How Substitutions in a Small Binder Change Its Predicted Fit to a DinB Family Protein

The target is a DinB family protein from Bacillaceae; the sequence shown may be one domain of it.

Target sequence: MDQKEVLLEQMITCHEQKNWFVPLTVALEGVSADQAMWKEGDSNSIWEIVNHLTFWNERYLKFFKGGPLPQGKVVNDDTFDLSKVNDSNEEWVTAVSHLCNIMSEWIAVVKESDQDKLYSIAHIEYGTSWSSMIANFNTHNAYHIGQIVQIRKIQGIWDSSAGVN

Starting binder sequence: SKEYLTREDFEIIYPLLKEFVDELSGGKLGEVTEEEKEEIWELSIAFLTERLKGLGYSPEAAQNNAAMVASMYLYPESFTP

Predicted starting complex, target first:
């Protein structure tokens, strides 16, 4: 199994194919807008986490595809912010669909990429390659999927038969 | 022509960028104004673009890779959670 195939296996596990944890599609299945907005104390809600995942995955997808760099300063805490989001069921369904489409597109563009692209520089910190950056996104995505499942467990809306338990 | 920034070429241009920015900021990058930083950013992109063209990158690839490296150097918070 080459490096690209390993990365794709991880990406697919995070997106739509259960492995030793549930993918994003399973973690979000059946969550309503009200459940997505629910917060315990200072913790992030499911919807805040979805916004955060969308922001970073979409931003780097654009870089991977060769698009222009987005302008403006980013404050990471603001990537969770919902103050400008309509909290309707329609807006929630749109947010989930958008994140899932970004994840599908990530898988598609990595499948079509060659080794020269994957070994090329994606970040100046330590001269990080695209292959290393994609691996970082896979672990970041898995980390937040775990948070989503935990928030559902705390709310009493997680069906343990859906997990890998 | 080259399209993707290789590690070899990154190792050539990144020290050049750091020296160029150091000269423009007088070694005090943390003290420049936002307007001065934006000017340094624009000049850095132009500087790196010419270096990458000299290394065999197409004009578009040279500009895109120059913008990536300069932007990540001068505005790191925009590219890291």
């Amino acid at each position: 199994m080459d490096q690209k195939e390993v990365l794709l296996e991880q990406m697919i596990t995070c997106h739509e194919q259960k492995n030793w944890f549930v993918p994003l599609t399973v973690a979000l299945e059946g969550v309503s807008a009200d459940q997505a907005m629910w917060k315990e104390g200072d913790s992030n809600s499911i919807w805040e986490i979805v916004n955060h995942l969308t922001f970073w995955n979409e931003r780097y997808l654009k870089f991977f595809k060769g698009g222009p760099l987005p302008q403006g300063k980013v404050v990471n805490d603001d990537t969770f912010d919902l103050s400008k989001v309509n909290d309707s069921n329609e807006e929630w369904v749109t947010a989930v669909s958008h994140l899932c489409n970004i994840m599908s597109e990530w898988i598609a563009v990595v499948k079509e990429s060659d080794q020269d692209k994957l070994y090329s520089i994606a970040h100046i910190e330590y001269g990080t390659s695209w292959s290393s950056m994609i691996a970082n996104f896979n672990t970041h995505n898995a980390y937040h999927i775990g948070q989503i499942v935990q928030i559902r467990k705390i709310q009493g809306i997680w069906d343990s038969s859906a997990g890998v338990n | 022509s080259k399209e993707y920034l290789t590690r070899e070429d990154f190792e050539i241009i990144y020290p050049l960028l750091k020296e160029f920015v150091d000269e423009l900021s007088g070694g005090k990058l943390g003290e420049v104004t936002e307007e001065e930083k934006e000017e340094i950013w624009e000049l850095s992109i132009a500087f790196l673009t010419e270096r990458l063209k000299g290394l065999g990158y197409s004009p578009e690839a040279a500009q895109n890779n120059a913008a990536m490296v300069a932007s990540m150097y001068l505005y790191p918070e925009s590219f890291t959670p």

Every structure described here, and every gain, loss or neutral result, is a computational estimate and not a laboratory measurement.

Does Ser78 to Tyr hurt the binder's binding? Prediction: no, binding is essentially unchanged. Ser78 sits in the binder's C-terminal loop, where its backbone hydrogen-bonds to the target's Arg59 and its side chain hydrogen-bonds to the backbone of the target's Gly72. Tyr78 keeps the backbone bond but gives up the side-chain one, resting instead against the target's Gln71, Gly72 and Lys73. A likely reading is that the broad contact of a large aromatic ring makes up for the lost polar bond. The substitution is not kept, so the starting design remains the best design so far.

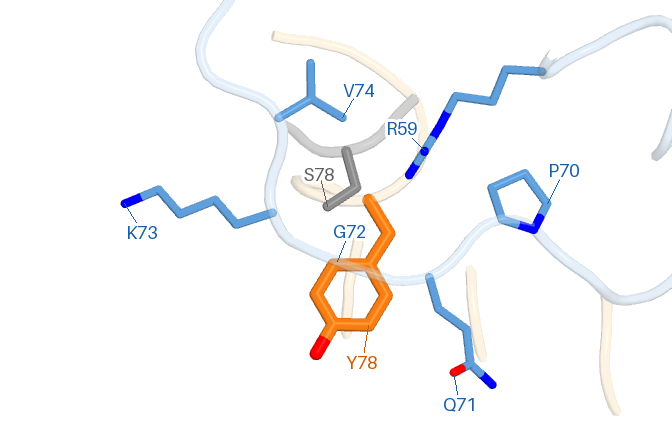
Close-up of Ser78 to Tyr, with the old side chain in gray, the new one in orange and target residues Arg59, Pro70, Gln71, Gly72, Lys73 and Val74 in blue. These views use one predicted model apiece and draw its polar contacts as dashes; the text follows the consensus of the predictions, so the two can differ.

What happens to binding in the Met72 to Gln mutant? Prediction: it likely goes up. Met72 lies on the binder's third helix, and its greasy side chain touches the target's Phe63, Ala122, His123 and Ile124. Gln72 still lies against His123 and Ile124, and its side chain now hydrogen-bonds to the backbone of Ala122 and Ile124 and to the side chain of His123. The gain probably comes from polarity: Gln can satisfy polar groups on this stretch of the target that Met could only touch. This substitution is carried forward, and the mutant becomes the best design so far.

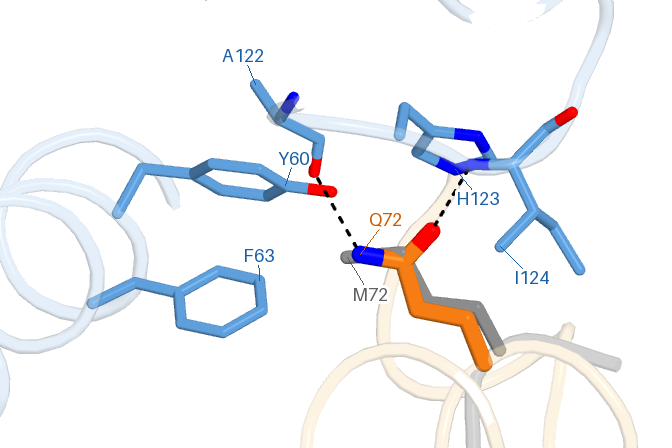
Close-up of Met72 to Gln, with target residues Tyr60, Phe63, Ala122, His123 and Ile124.

How is binding affected by Tyr4 to His? Prediction: it isn't, really. Tyr4 is in the loop near the binder's N-terminus, lying against the target's Asp116, Lys117 and Ser120. His4 is smaller, yet it touches the same three target residues. Since both side chains are flat rings with some polar character, it is reasonable to infer that either one suits this patch. The substitution is not adopted, and the best design so far keeps Tyr4.

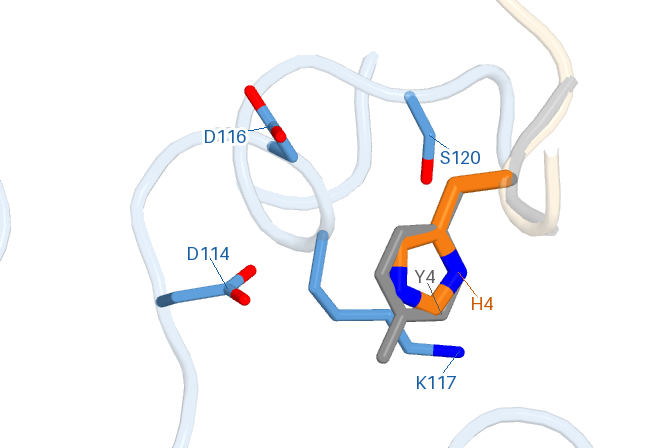
Close-up of Tyr4 to His, with target residues Asp114, Asp116, Lys117 and Ser120.

Can you tell me whether Ser78 to Asn improves or worsens binding to the target? Prediction: neither; it looks neutral. This is the C-terminal loop position again, now tested with Gln72 in place. Asn78 retains the backbone bond to the target's Arg59 and the side-chain bond to the backbone of Gly72. It also adds a side-chain bond to the backbone of the target's Val74 and lies against that residue. Asn is polar like Ser but longer, which may explain the extra reach. Even so, the added contacts bring no predicted benefit, and the best design so far keeps Ser78.

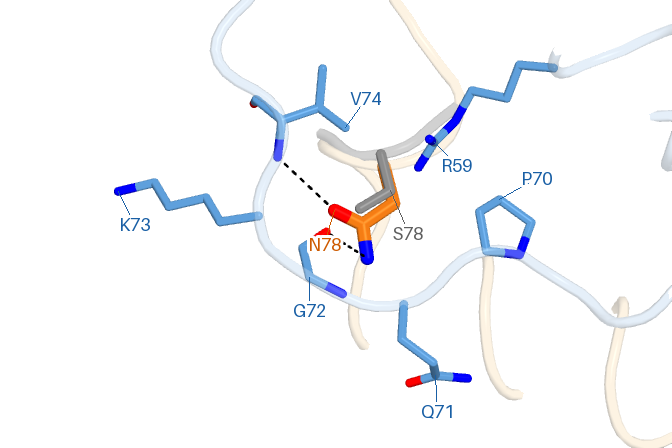
Close-up of Ser78 to Asn, with target residues Arg59, Pro70, Gln71, Gly72, Lys73 and Val74.

How should the Arg7 to Trp mutant be ranked against the best design so far in binding the target? Prediction: far below it. Arg7 is on the binder's first helix, where its side chain hydrogen-bonds to the backbone of the target's Tyr126 and Gly127. Trp7 makes neither bond; it leans on the target's Ile121, Gly127 and Thr128 instead. Nearby, the binder's Tyr4, Phe10 and Met68 each lose a contact as well. The likely cause is that a bulky, mostly nonpolar ring cannot replace the polar bonds of a charged Arg here. The substitution is dropped.

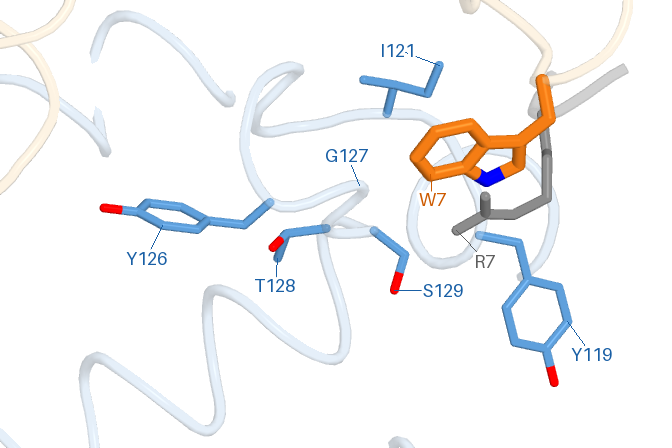
Close-up of Arg7 to Trp, with target residues Tyr119, Ile121, Tyr126, Gly127, Thr128 and Ser129.

Would the Glu77 to Trp mutant bind the target better or worse than the best design so far? Prediction: neither; about the same. Glu77 is in the binder's C-terminal loop and makes only slight contact with the target's Trp56, Lys73 and Val74. Trp77 settles more firmly against Lys73, while the binder's Trp41, over on the second helix, loses its contact with the target's Gln71. Glu77 was contributing little contact, so there was probably little to lose, and one small gain is set against one small loss. The best design so far is unchanged.

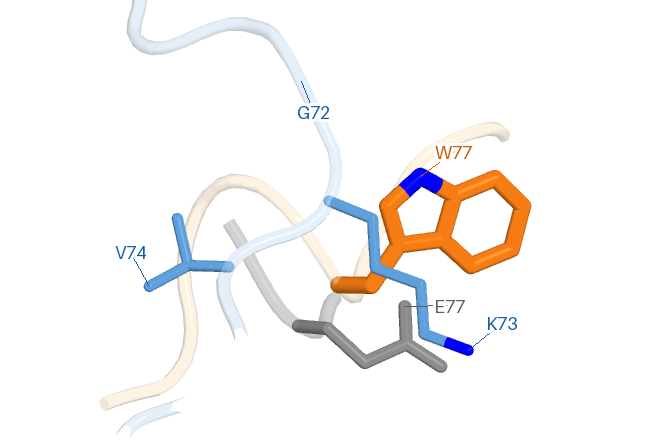
Close-up of Glu77 to Trp, with target residues Gly72, Lys73 and Val74.

Does Gln72 to Arg hurt the binder's binding? Prediction: yes, it hurts binding, and by a large margin. In the best design so far, Gln72 on the third helix hydrogen-bonds to the backbone of the target's Ala122 and Ile124 and to the side chain of His123. With Arg72, the model no longer settles on a placement of the binder that can be trusted, so there are no new contacts to interpret. One plausible inference is that Arg, being longer and positively charged, does not fit where the shorter, neutral Gln does. Gln72 stays.

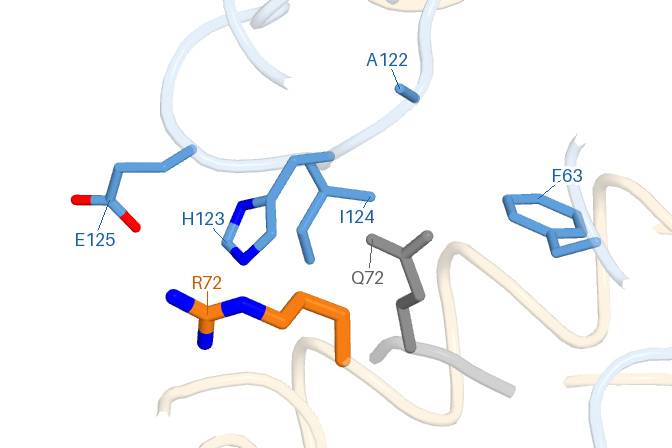
Close-up of Gln72 to Arg, with target residues Phe63, Ala122, His123, Ile124 and Glu125.

What happens to binding in the Met68 to Arg mutant? Prediction: it likely goes up. Met68 sits one helical turn before Gln72 on the third helix, touching the target's Phe63, Ile121 and Ala122. Arg68 still lies against Phe63 and Ala122, and its side chain adds hydrogen bonds to the backbone of Ile121 and Ala122. Elsewhere, the binder's Glu34 forms a salt bridge with the target's Lys73, and the binder's Asn64 hydrogen-bonds to the backbone of Gly66, while Arg7 loses its bond to the backbone of Tyr126. The new polar bonds made by Arg68 are the likeliest source of the gain. The substitution is carried forward, so the best design so far now has both Gln72 and Arg68.

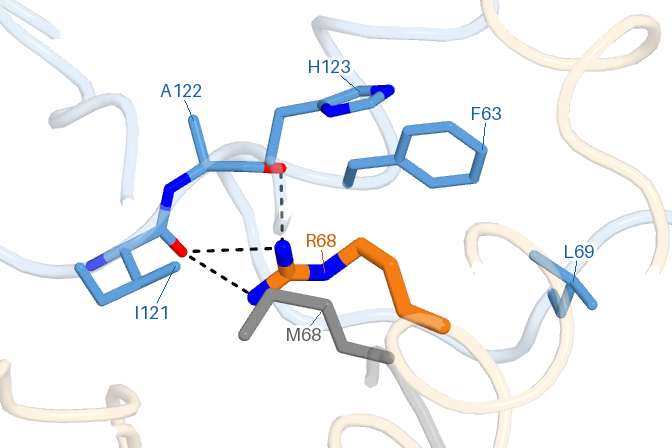
Close-up of Met68 to Arg, with target residues Phe63, Leu69, Ile121, Ala122 and His123.

How is binding affected by Ser78 to Ala? Prediction: negatively. In the current best design so far, the Ser78 side chain hydrogen-bonds to the backbone of the target's Val74, and its backbone bonds to Arg59. Ala78 keeps the backbone bond and still touches Val74, but it has no polar group with which to make the other bond. That loss is the probable reason. It also fits the earlier results here, since Asn kept a polar bond and Tyr offered broad contact, whereas Ala offers neither. Ser78 is retained.

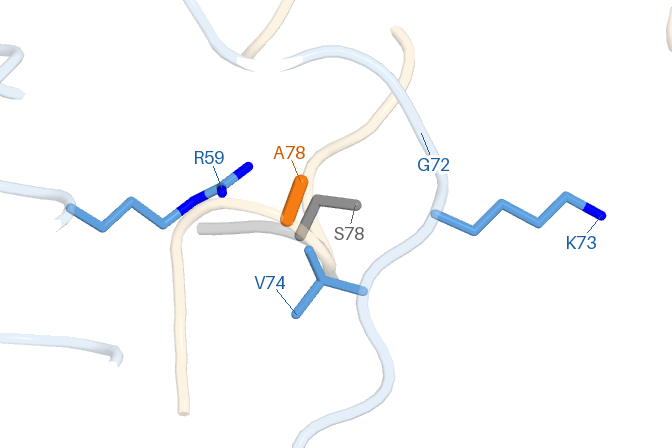
Close-up of Ser78 to Ala, with target residues Arg59, Gly72, Lys73 and Val74.

Can you tell me whether Glu34 to Asp improves or worsens binding to the target? Prediction: neither; it looks neutral. Glu34 is on the binder's second helix, where it forms a salt bridge with the target's Lys73. Asp34 carries the same negative charge on a shorter side chain, and it hardly reaches Lys73. The salt bridge disappears with no predicted cost, which suggests that it adds little to binding in this model. The substitution is not taken up.

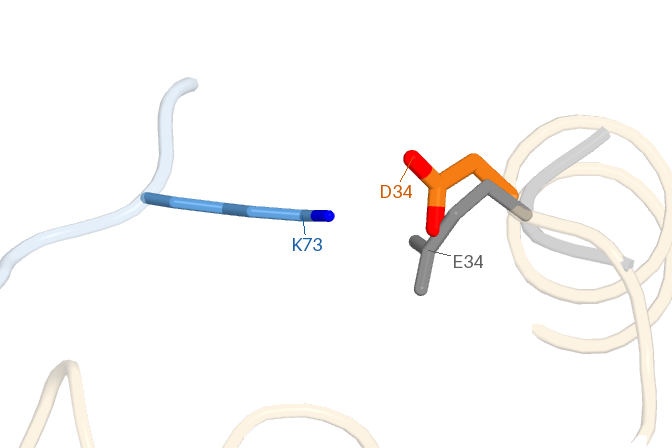
Close-up of Glu34 to Asp, with target residue Lys73.

How should the Tyr4 to His mutant be ranked against the best design so far in binding the target, now that Arg68 is present? Prediction: level with it. Tyr4 again lies against the target's Asp116, Lys117 and Ser120. This time His4 touches only Lys117, so the smaller ring covers less of the patch than it did before. The result is neutral all the same, and the likely inference is that contact with Asp116 and Ser120 counts for little. Tyr4 remains.

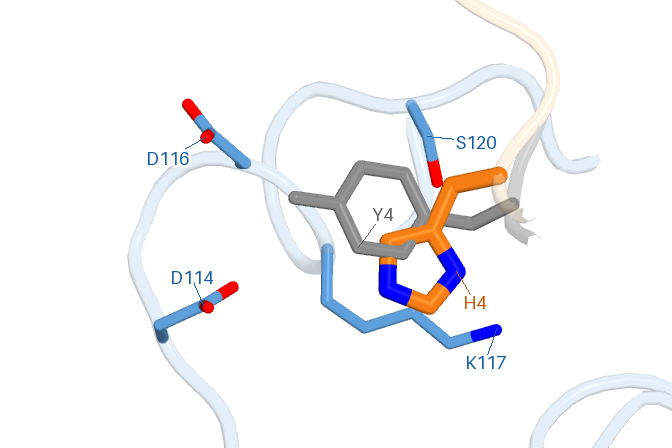
Close-up of Tyr4 to His in the design with Arg68, with target residues Asp114, Asp116, Lys117 and Ser120.

Would the Val69 to Ile mutant bind the target better or worse than the best design so far? Prediction: neither; about the same. Val69 is on the third helix, beside Arg68, and rests against the target's Ile124. Ile69 touches that same residue and no other. The two side chains are both branched and nonpolar and differ by a single carbon, so a neutral result is unsurprising. Val69 is kept.

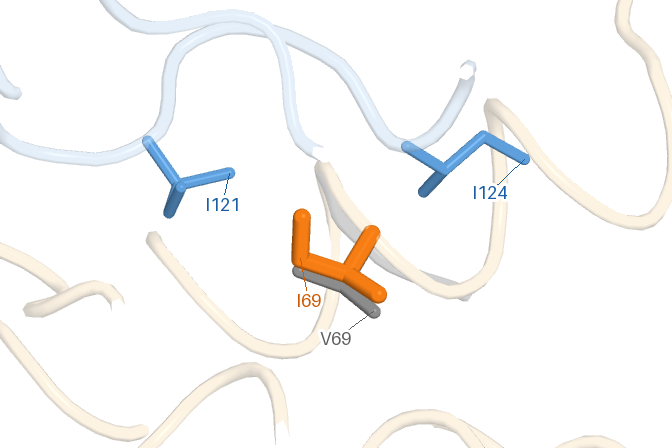
Close-up of Val69 to Ile, with target residues Ile121 and Ile124.

Does Phe10 to Val hurt the binder's binding? Prediction: no, binding is essentially unchanged. Phe10, on the first helix, lies against the target's Ile121, Ile124 and Gly127. The smaller Val10 reaches only Ile121. The binder's Tyr73 also loses its contact with Ile124, while Asn64 gains one with the target's Pro68. On contacts alone a loss might be expected, and they do not fully explain why none is predicted. Phe10 stays in the best design so far.

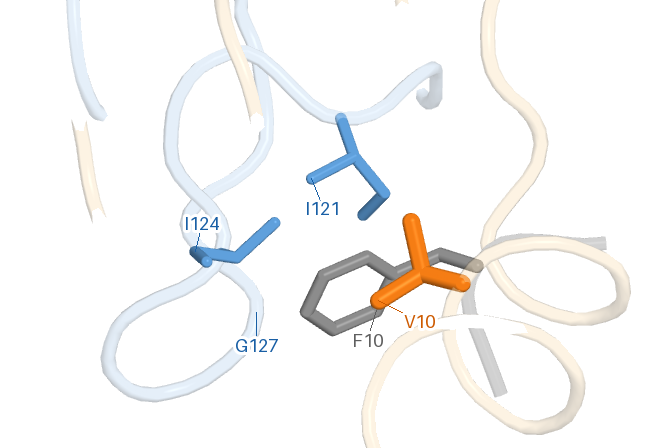
Close-up of Phe10 to Val, with target residues Ile121, Ile124 and Gly127.

What happens to binding in the Thr80 to Ile mutant? Prediction: it likely goes down. Thr80 is next to last in the binder's C-terminal loop and only grazes the target's Trp56, Asn76 and His123. Ile80 does much the same, adding a faint touch on Glu125. Farther away, the salt bridge to the target's Lys73 passes from the binder's Glu34 to its Glu77, and Tyr75 loses its contact with that lysine. These shifts do not clearly account for the drop, so the cause stays open. Thr80 is kept.

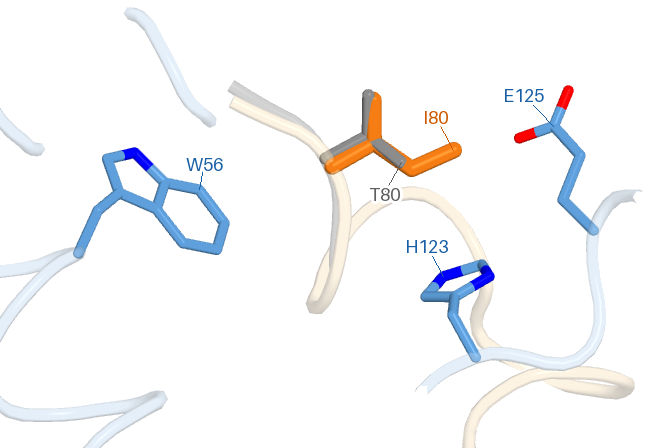
Close-up of Thr80 to Ile, with target residues Trp56, His123 and Glu125.

How is binding affected by Arg68 to Val? Prediction: negatively. Arg68 lies against the target's Phe63 and Ala122 and hydrogen-bonds through its side chain to the backbone of Ile121 and Ala122. Val68 touches Phe63 and Leu69 but makes no hydrogen bonds with its side chain. The binder's Asn64 also loses its bond to the backbone of Gly66, although Gln72 regains one to His123. The probable reason is that a short, nonpolar side chain cannot supply the polar bonds that Arg makes. Arg68 remains.

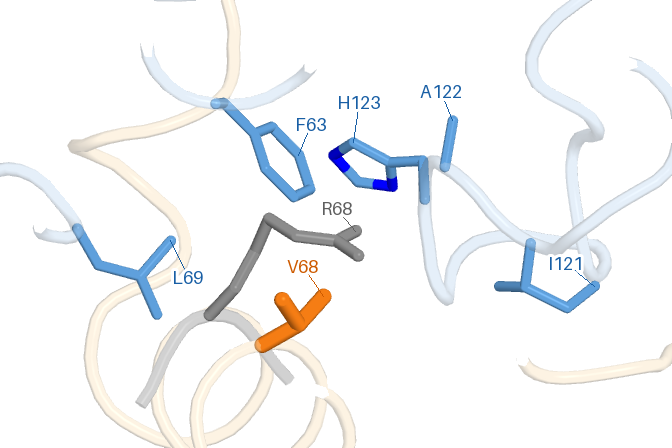
Close-up of Arg68 to Val, with target residues Phe63, Leu69, Ile121, Ala122 and His123.

Can you tell me whether Arg68 to Pro improves or worsens binding to the target? Prediction: it worsens it. Pro68 touches only the target's Phe63, and both side-chain bonds to the backbone of Ile121 and Ala122 are gone. The salt bridge from Glu34 and the Asn64 bond to Gly66 vanish too, though Arg7 recovers its bond to the backbone of Tyr126. As with Val, the likely cause is the loss of a long, polar side chain; proline also tends to disrupt helices, which may add to the harm. The substitution is rejected.

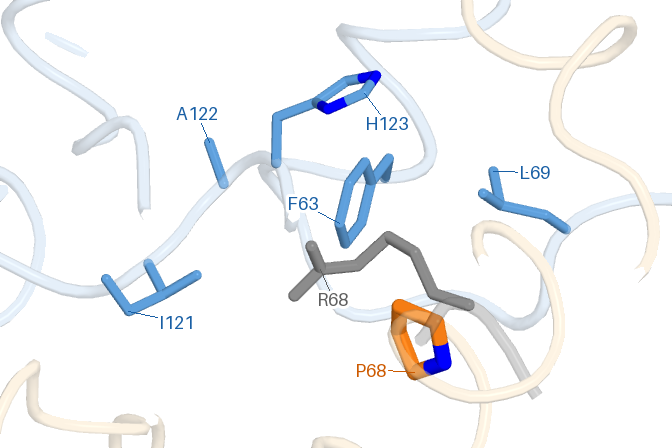
Close-up of Arg68 to Pro, with target residues Phe63, Leu69, Ile121, Ala122 and His123.

How should the Phe79 to Pro mutant be ranked against the best design so far in binding the target? Prediction: below it. Phe79 is in the C-terminal loop, its ring against the target's Phe63 and Leu69 and its backbone hydrogen-bonded to Tyr60. Pro79 loses all of these and touches Trp56 instead. The neighboring Ser78 also gives up its backbone bond to Arg59, and Glu34 its salt bridge. The drop probably reflects the loss of a large aromatic side chain together with the backbone bonds, and this mutant cannot separate the two. Phe79 stays.

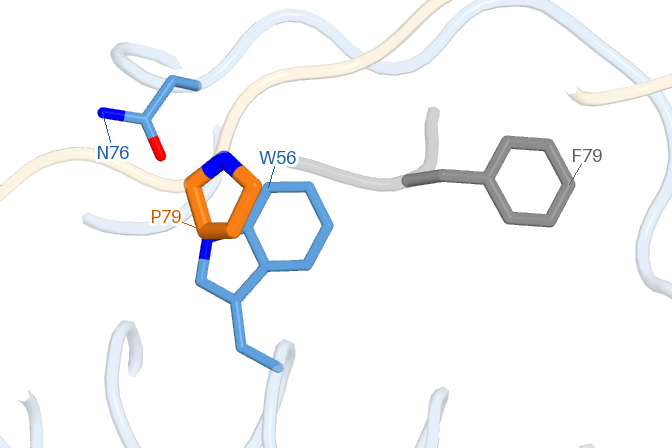
Close-up of Phe79 to Pro, with the old binder laid onto the new pose and target residues Trp56 and Asn76 drawn.

The overall best design is therefore the starting binder with two substitutions, Met72 to Gln and Met68 to Arg. It is predicted to bind far better than the start.

Final binder sequence: SKEYLTREDFEIIYPLLKEFVDELSGGKLGEVTEEEKEEIWELSIAFLTERLKGLGYSPEAAQNNAARVASQYLYPESFTP

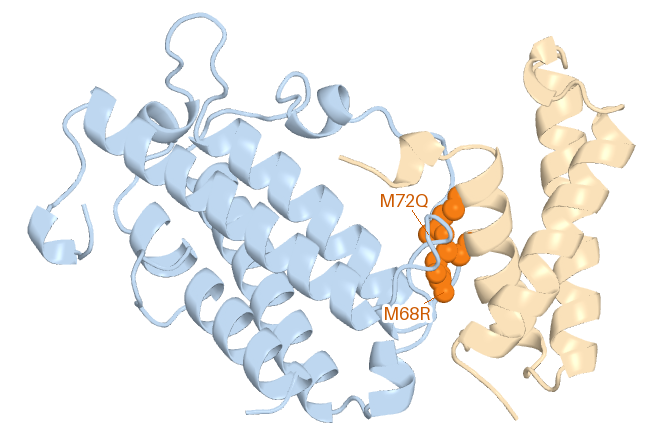
The whole final complex, with the target in pale blue, the binder in pale orange and the side chains that differ from the start as orange spheres.

What does this target want from a binder? The predictions favor a third helix that presents polar side chains to the target's stretch from Ile121 to Ile124. Position 72 does best with Gln, a neutral side chain that can hydrogen-bond; Met is predicted to be weaker and Arg much worse. Position 68, one turn earlier, does best with Arg, ahead of Met, Val and Pro. A positive charge is thus favored at one position and disfavored at its near neighbor, so what works at one site should not be copied to the next.

On the first helix, Arg7 appears important for its polar bonds to the target's backbone, and a bulky Trp there is best avoided, though no other replacement was tried. In the C-terminal loop, position 79 favors Phe over Pro. Position 78 accepts Ser, Asn or Tyr but not Ala, which suggests a need for either a polar group or a broad surface. Ile at position 80 is also best avoided, for reasons the contacts leave unclear.

Other positions look forgiving. Tyr or His serves at 4, Phe or Val at 10, Glu or Asp at 34, Val or Ile at 69, and Glu or Trp at 77. Leu5, Tyr14 and Pro81 also touch the target, but they were never varied, so their importance remains unknown. The broader lesson is that the number of contacts is a poor guide by itself: in these predictions, both gains came where a nonpolar side chain gave way to one that could also hydrogen-bond to the target's backbone.